# Reviewing a minibinder against RuvC

The binder covered a surface made of a lysine-rich strand, neighbouring helices with exposed hydrophobic side chains, and a glycine-containing loop. That surface belongs to RuvC from Bdellovibrionota, a nuclease that cuts DNA crossover junctions.

Target sequence: MIILGIDPGSRKTGWAVIEVQGKKFKYIASGVHRFDKIPEFLDRLADISESTKNLVAEYEPNEVALESLIYVQSIPSLAKLAQARGALIAGLSEKYKKKIFEYSPNLIKSSVAGHGHAAKEGVEKTLKMIFGNIKFKTNDESDALAIALCHALNRGKGRGQSPKKKGQLSYSKGRTLKQVFSK

Starting binder, 65 residues: MERILMAPRRKGNILINMSVTYEDDDDRAVVRIVRYEISGNEADVDQVIFEIPKEEAFALFERFR

Backbone model:
Amino acid sequence: MIILGIDPGSRKTGWAVIEVQGKKFKYIASGVHRFDKIPEFLDRLADISESTKNLVAEYEPNEVALESLIYVQSIPSLAKLAQARGALIAGLSEKYKKKIFEYSPNLIKSSVAGHGHAAKEGVEKTLKMIFGNIKFKTNDESDALAIALCHALNRGKGRGQSPKKKGQLSYSKGRTLKQVFSK
Amino acid sequence: MERILMAPRRKGNILINMSVTYEDDDDRAVVRIVRYEISGNEADVDQVIFEIPKEEAFALFERFR
Repeated sequence: MIILGIDPGSRKTGWAVIEVQGKKFKYIASGVHRFDKIPEFLDRLADISESTKNLVAEYEPNEVALESLIYVQSIPSLAKLAQARGALIAGLSEKYKKKIFEYSPNLIKSSVAGHGHAAKEGVEKTLKMIFGNIKFKTNDESDALAIALCHALNRGKGRGQSPKKKGQLSYSKGRTLKQVFSK
Repeated sequence: MERILMAPRRKGNILINMSVTYEDDDDRAVVRIVRYEISGNEADVDQVIFEIPKEEAFALFERFR
């Protein structure tokens, strides 16, 4: 199956595509779409939507993953990001109903190995260890790949939304700690 | 507020990431361990996810850190 991960932004949008076949995760492509040469925010929305449409046409993903929208320090900045995300999602069209997924920043970080300060350079190094020697143009690209990886790890396992449910946790892939470490 | 601890370990083509996710006002935590076996631009991936008392998760995390 093909997963499209997207790191939305009103000035730049990172995107990444991976393939998942059973336990095998494979990097396909990644990049950045830039909108910052268009000075007016509202004028960027059409281009943001068109960029998403073009990604879907090219890579034909089965599922799409985004980072969840969380509170930031600025309500105007949050509003702009929400509008950009709306335009981006509208570009996916109706065929992606029930195929768009969101993940919290913490869940995305737990998918990418790093030391306690999860600096963007640490994210890039970890992703390069997992998926090979990728030349990331910006941190937006590597963040998008981390989002795609997060989705690959969490597909069909509550989508990372409910870690507090007692007795409902299940092992992904059915392995024990001994099996994970002794292999 | 949700918090996360992460500890990567690498040996050759094997990368193991252990993470602990918890909230300040909960006495339980979720532990995730992901094992990547790396080959070129792809990886074979295994993981385990379980919930235990927060203090036990912290002790386990310190052992792997």

All structures and binding effects described here were computed, not measured. Each design was made from the working design, the best one up to that point.

## L15M + S19A + N41H

Binder L15 lay against target I130, S19 against target S110, and loop residue N41 against target K26 and Y27. With these swaps present, the predicted hold tightened greatly, and this became the working design.

M15 reached target T126 and M129, while A19 stayed on target S110. H41 kept a backbone bond with target Y27 and added a hydrogen bond to the target F131 backbone. Bridging those two segments may have helped, though no swap was tested alone.

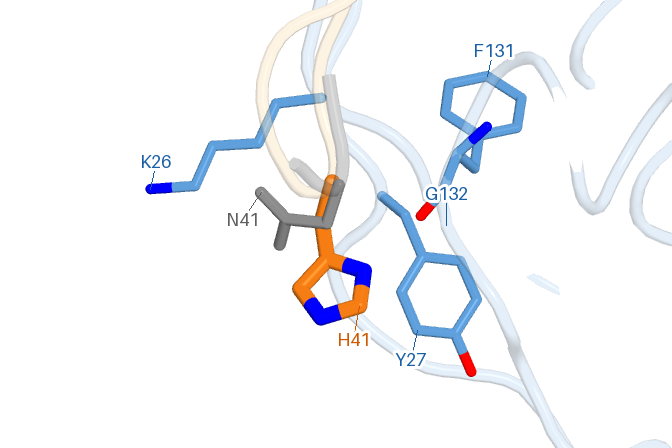
N41H beside target K26, Y27, F131 and G132, with the old side chain gray, the new orange and the target blue. Throughout, dashed lines are the polar contacts of just the one model drawn; the text counts only contacts that most of the models share.

## P8G + I38L

P8, in the binder's first strand, touched target G114 and H115; I38, in the third, touched target I130. Predicted affinity improved, and both swaps were carried forward.

G8 formed a backbone hydrogen bond with target G114, L38 covered target M129 and I130, and binder G40 bonded to target G132. Glycine supplies the backbone NH that proline lacks, which may suit pairing with this loop, although leucine's wider contact could also account for the gain.

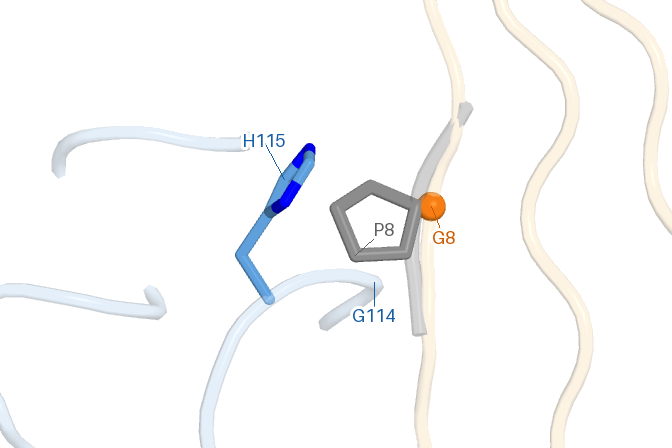
P8G beside target G114 and H115.

## E2Q + V34L + Y36H

Binder E2 hydrogen-bonded to target N106, V34 grazed target S111 and L153, and Y36 rested on target I130. The variant showed a large loss in computed affinity and was dropped.

It could not be placed reliably on the target. A smaller, more polar ring beside target I130 is one possible cause.

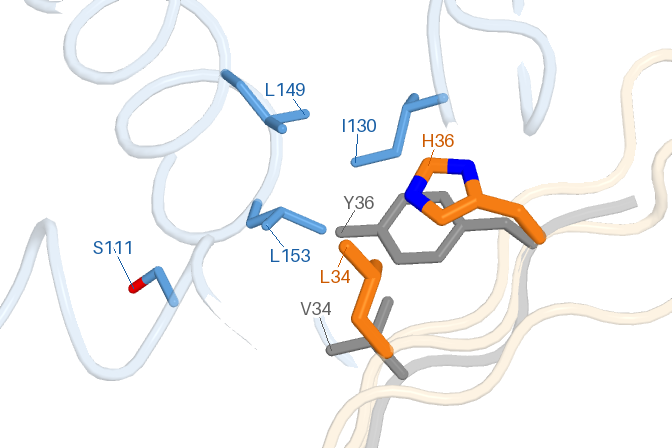
Y36H and V34L laid onto the earlier pose, near target S111, I130 and L153.

## M6Y + N17L + H41N

Binder M6 touched target K109 and A113, N17 touched target G114, and H41 bridged target Y27 and F131. With these swaps, the modelled hold loosened, so the working design stood.

Y6 lay on target A113 and A118, L17 made only glancing contacts, and N41 lost the bond to target F131. The broken bridge plausibly contributed.

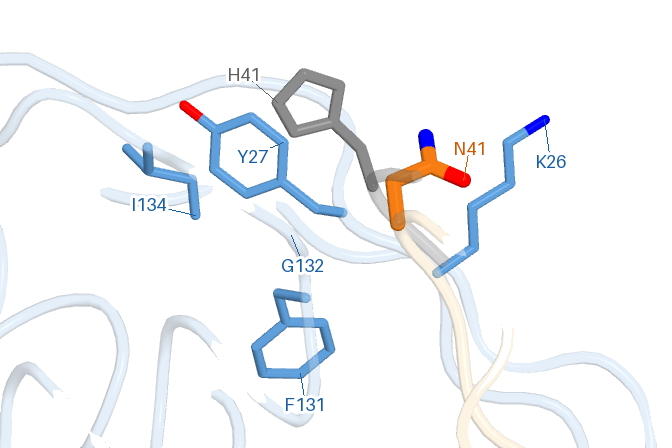
H41N beside target K26, Y27 and F131.

## M6F + R10W

In the first strand, M6 met target K109 and A113, while R10 brushed target M129. Predicted affinity fell far below that of the working design.

F6 kept both partners and W10 settled against target M129, but binder E42 lost its salt bridge to target K24. The local contacts did not explain the decline.

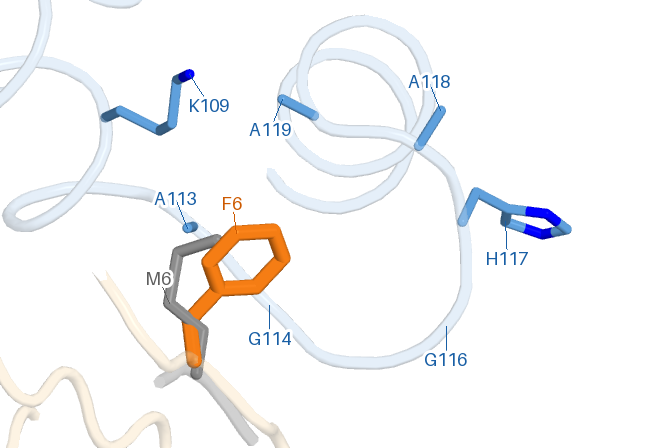
M6F beside target K109, A113 and G114.

## R32L + L38A

Third-strand R32 hydrogen-bonded to target S111 and N154, and L38 covered target M129 and I130. Modelled against the target, this variant lost much affinity.

No dependable binding arrangement emerged. Leucine cannot make arginine's side-chain hydrogen bonds and alanine offers little hydrophobic surface, so two anchors probably went together.

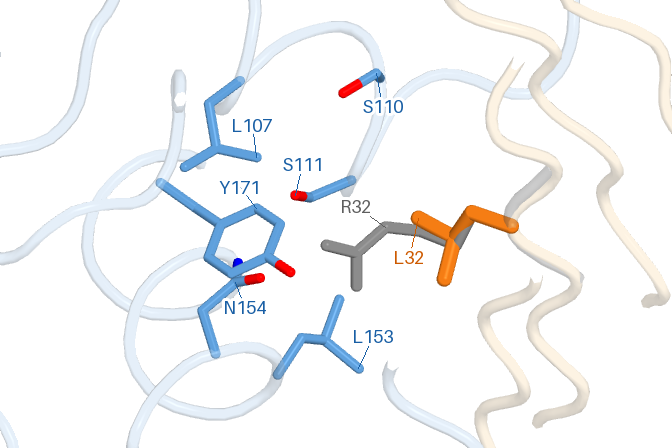
R32L laid onto the earlier pose, near target S111, L153 and N154.

## G40V + D44Y

Binder G40 shared a backbone bond with target G132, and D44 formed a salt bridge with target K24. Once both were swapped, the predicted grip weakened sharply.

V40 had no lasting target contact, and Y44 touched target K24 without pairing charges. Either the missing charge or a branched residue straining the binder's loop could be responsible.

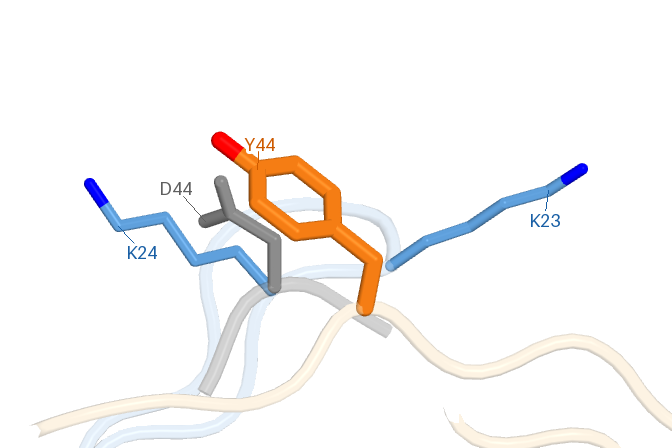
D44Y beside target K23 and K24.

## E42K + V45I

In the fourth strand, E42 touched target K26 and salt-bridged to target K24. V45 bonded to the target K23 backbone and leaned on target F25. Computed affinity declined steeply from the working design.

The variant's placement was uncertain. Repulsion between the new lysine and the target's lysines seems likely, though the bulkier I45 may have contributed.

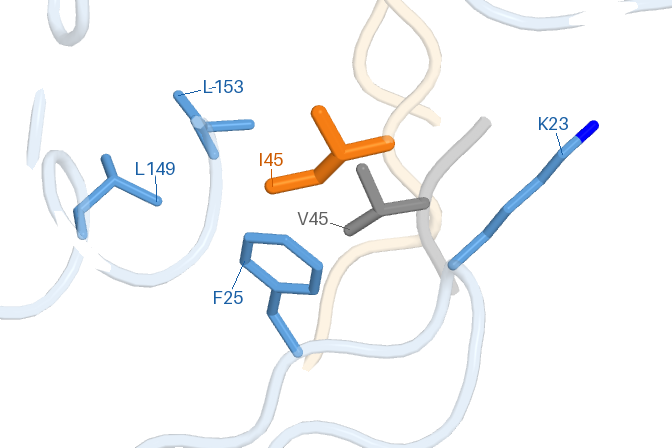
V45I beside target K23, F25, L149 and L153.

## E2L + H41W + E51I

Binder E2 bonded to target N106 and H41 to target Y27 and F131, while E51 had no regular partner. The variant came out with a loss in predicted affinity.

L2 still touched target N106, W41 kept its backbone bond and spread over target G132 to I134, and I51 grazed target Y171. The added surface apparently did not repay the lost hydrogen bonds to target N106, S111 and F131.

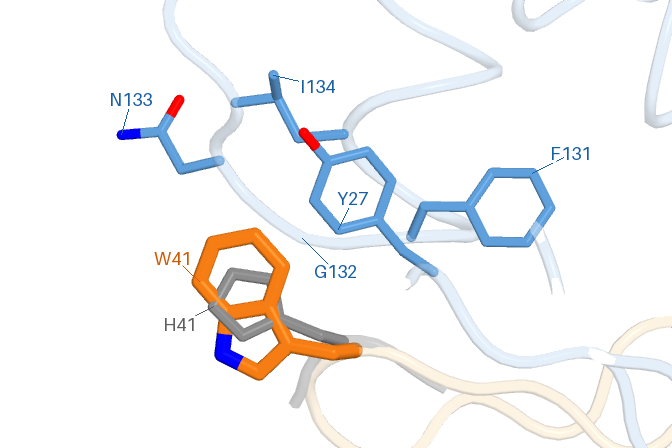
H41W beside target Y27 and F131 to I134.

## A7H + E42R + I49V

Binder A7 skimmed target G114, E42 paired with target K24, and I49 had no persistent contact. With these swaps in place, the modelled hold was far looser.

H7 and V49 made only faint contacts, and R42 touched target K26 but left K24. Charge reversal beside the lysines was again the likeliest cause.

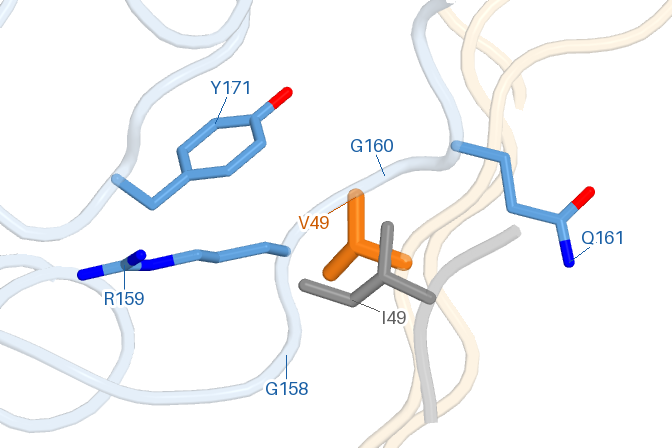
I49V beside target R159, G160 and Q161.

## Y36F + L38I + H41N

Binder Y36 and L38 covered the target's M129 and I130 patch, and H41 bonded to target Y27 and F131. Predicted affinity dropped far below the working design's.

F36 and I38 kept their partners, but hydrogen bonds to target S111, F131 and G132 disappeared. Both designs that restored N41 fared worse, which suggests, without isolating it, a benefit from histidine.

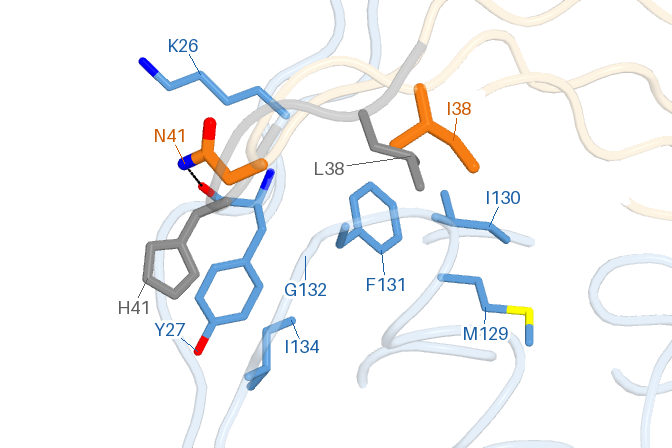
H41N and L38I beside target Y27, M129, I130 and F131.

## A19V + E42K

Binder A19 sat on target S110, and E42 on target K24 and K26. Assessed against the target, the variant suffered a large predicted loss.

V19 retained its contact, K42 lost the salt bridge, and binder R32 left target S111. Like charges probably hurt, though crowding by valine could not be excluded.

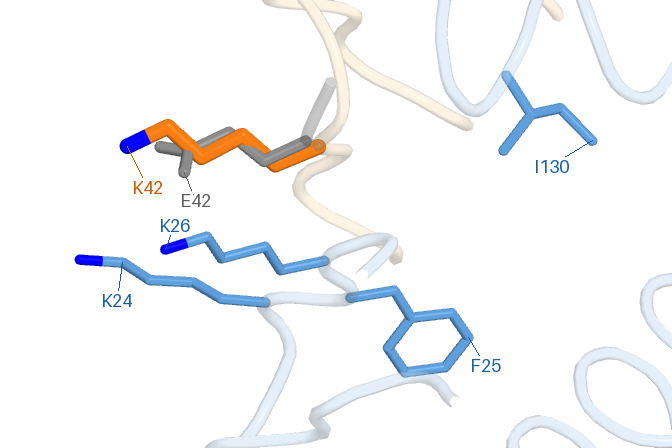
E42K beside target K24, F25 and K26.

## M15L + E23D

In the second strand, M15 touched target M129 and I130, while E23 had no stable target partner. With this pair, the predicted hold tightened, giving a new working design.

L15 touched target M129, D23 remained unengaged, and binder V30 met target P163, while G40 lost its bond to target G132. These contacts did not clearly explain the gain. The return to leucine suggested that L15M had not driven the earlier improvement.

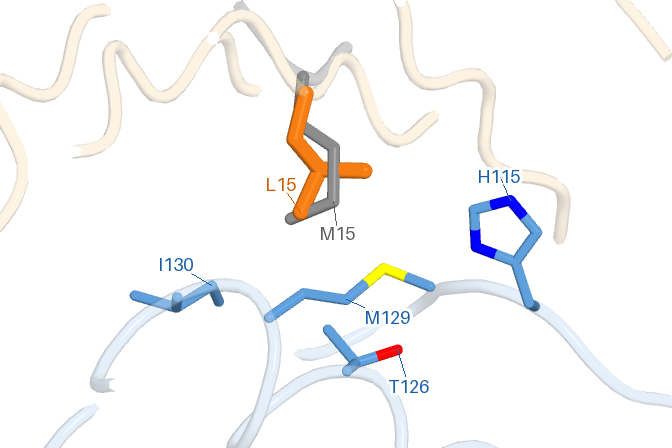
M15L beside target T126, M129 and I130.

## D26G + A43Q

Binder loop residue D26 brushed target K165, and A43 paired backbones with target F25. Computed affinity fell greatly, and the working design stayed.

The model gave no trustworthy complex. Glutamine may have crowded the strand pairing, or glycine may have loosened the binder's loop.

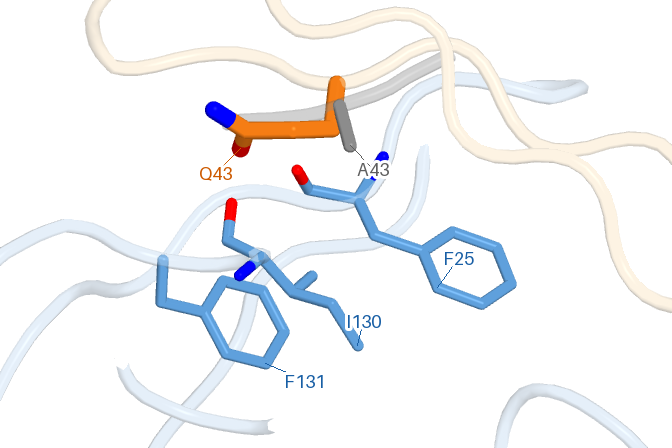
A43Q laid onto the earlier pose, near target F25, I130 and F131.

## L15I + R32N

Binder L15 touched target M129, while R32 lay against target S111 and bonded to target N154. This variant showed a heavy loss in modelled affinity.

I15 kept its partner, but N32 only grazed target S110, and binder E42 lost its salt bridge. Asparagine was probably too short to replace arginine.

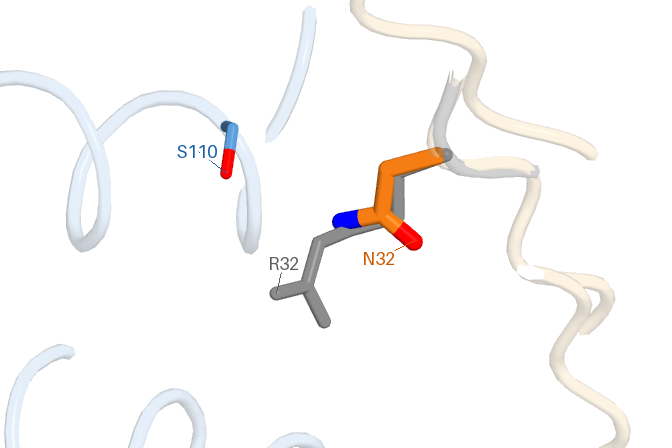
R32N near target S110, with the old binder laid onto the new pose.

## A7S + V30A + E42I

Binder A7 skimmed target G114, V30 touched target P163, and E42 engaged target K24 and K26. With all three swapped, the predicted hold slackened greatly.

S7 changed little, A30 lost its contact, and I42 kept only target K26. Removing the negative charge, even without reversing it, appeared costly.

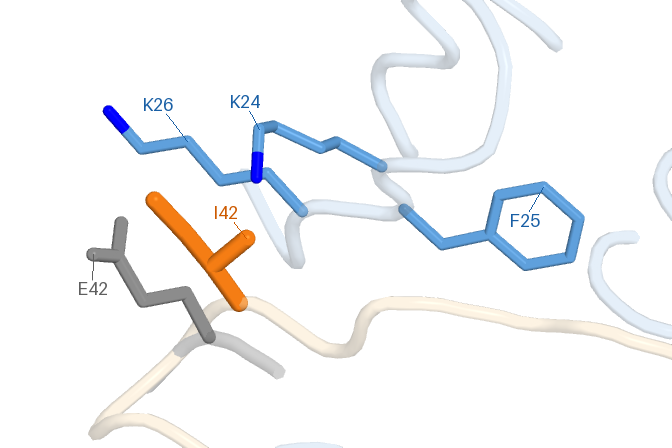
E42I beside target K24, F25 and K26.

## N17K + E42D

Binder N17 bonded to the target A113 backbone and touched target G114; E42 paired with target K24. Expected affinity was far below the working design's.

K17 touched target A113 and T126 without that hydrogen bond. D42 kept its salt bridge, but binder D44 lost its own, and G8 lost a bond to target H115. The fault could lie with the lysine, the shorter acid or both.

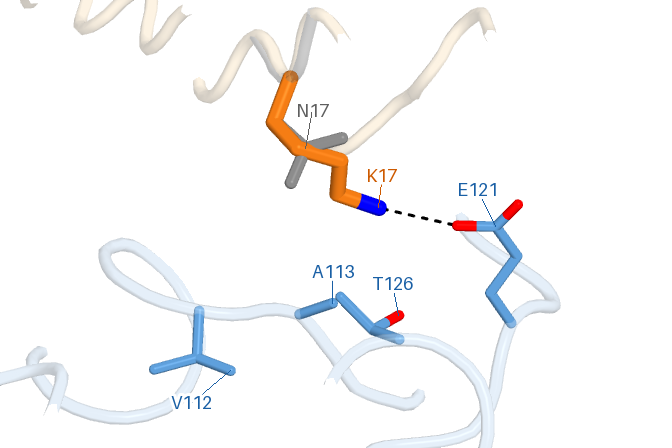
N17K near target A113, E121 and T126, with the old binder laid onto the new pose.

## M6F + G8Q

Binder M6 touched target A113, and the G8 backbone bonded to target H115. The variant showed essentially no change in predicted affinity and was not adopted.

The binder shifted. F6 spread along the target from K109 to G116 and Q8 bonded to target T126, while N17 lost its bond to target A113. Gains and losses may have cancelled, so F6 was not necessarily what hurt M6F + R10W.

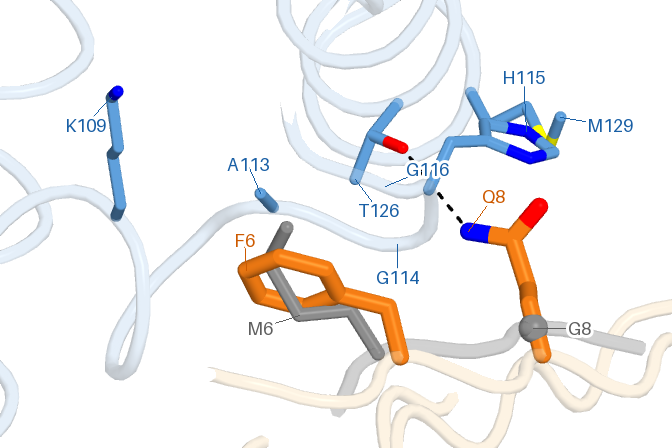
M6F and G8Q beside target K109, A113, G114, T126 and M129.

## The resulting binder and the target's preferences

The best design came from M15L + E23D and was predicted to bind far better than the start. Its net swaps were P8G + S19A + E23D + I38L + N41H.

Final sequence: MERILMAGRRKGNILINMAVTYDDDDDRAVVRIVRYELSGHEADVDQVIFEIPKEEAFALFERFR

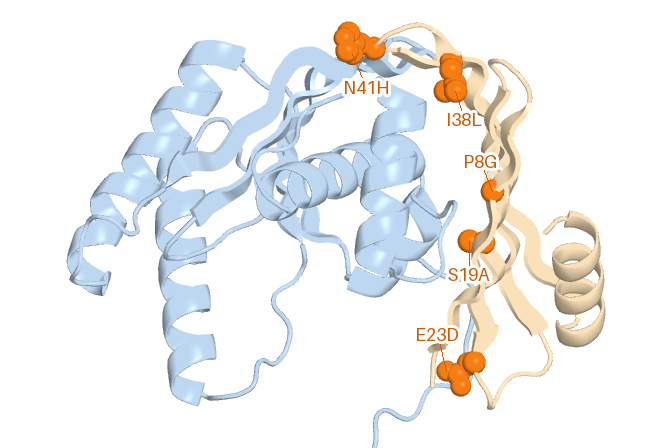
The final complex, with the target pale blue, the binder pale orange and side chains that differ from the start as orange spheres.

The predictions favored a binder strand that pairs with the target's K23 to Y27 backbone through H41, A43 and V45, and meets its lysines with acidic E42, D44 and D46. They also favored hydrophobic L15, Y36 and L38 over target M129 and I130. Around these, the preferred residues made hydrogen bonds: H41 to target F131, a long R32 to target N154, E2 to target N106, and N17 and the G8 backbone to the target's A113 to H115 loop.

Because swaps always came in groups, these preferences remain inferences. The most consistent warning was against positive or uncharged residues at binder position 42. The predictions also disfavored designs that shortened R32, trimmed L38 to alanine, or added bulk at A19, G40 or A43.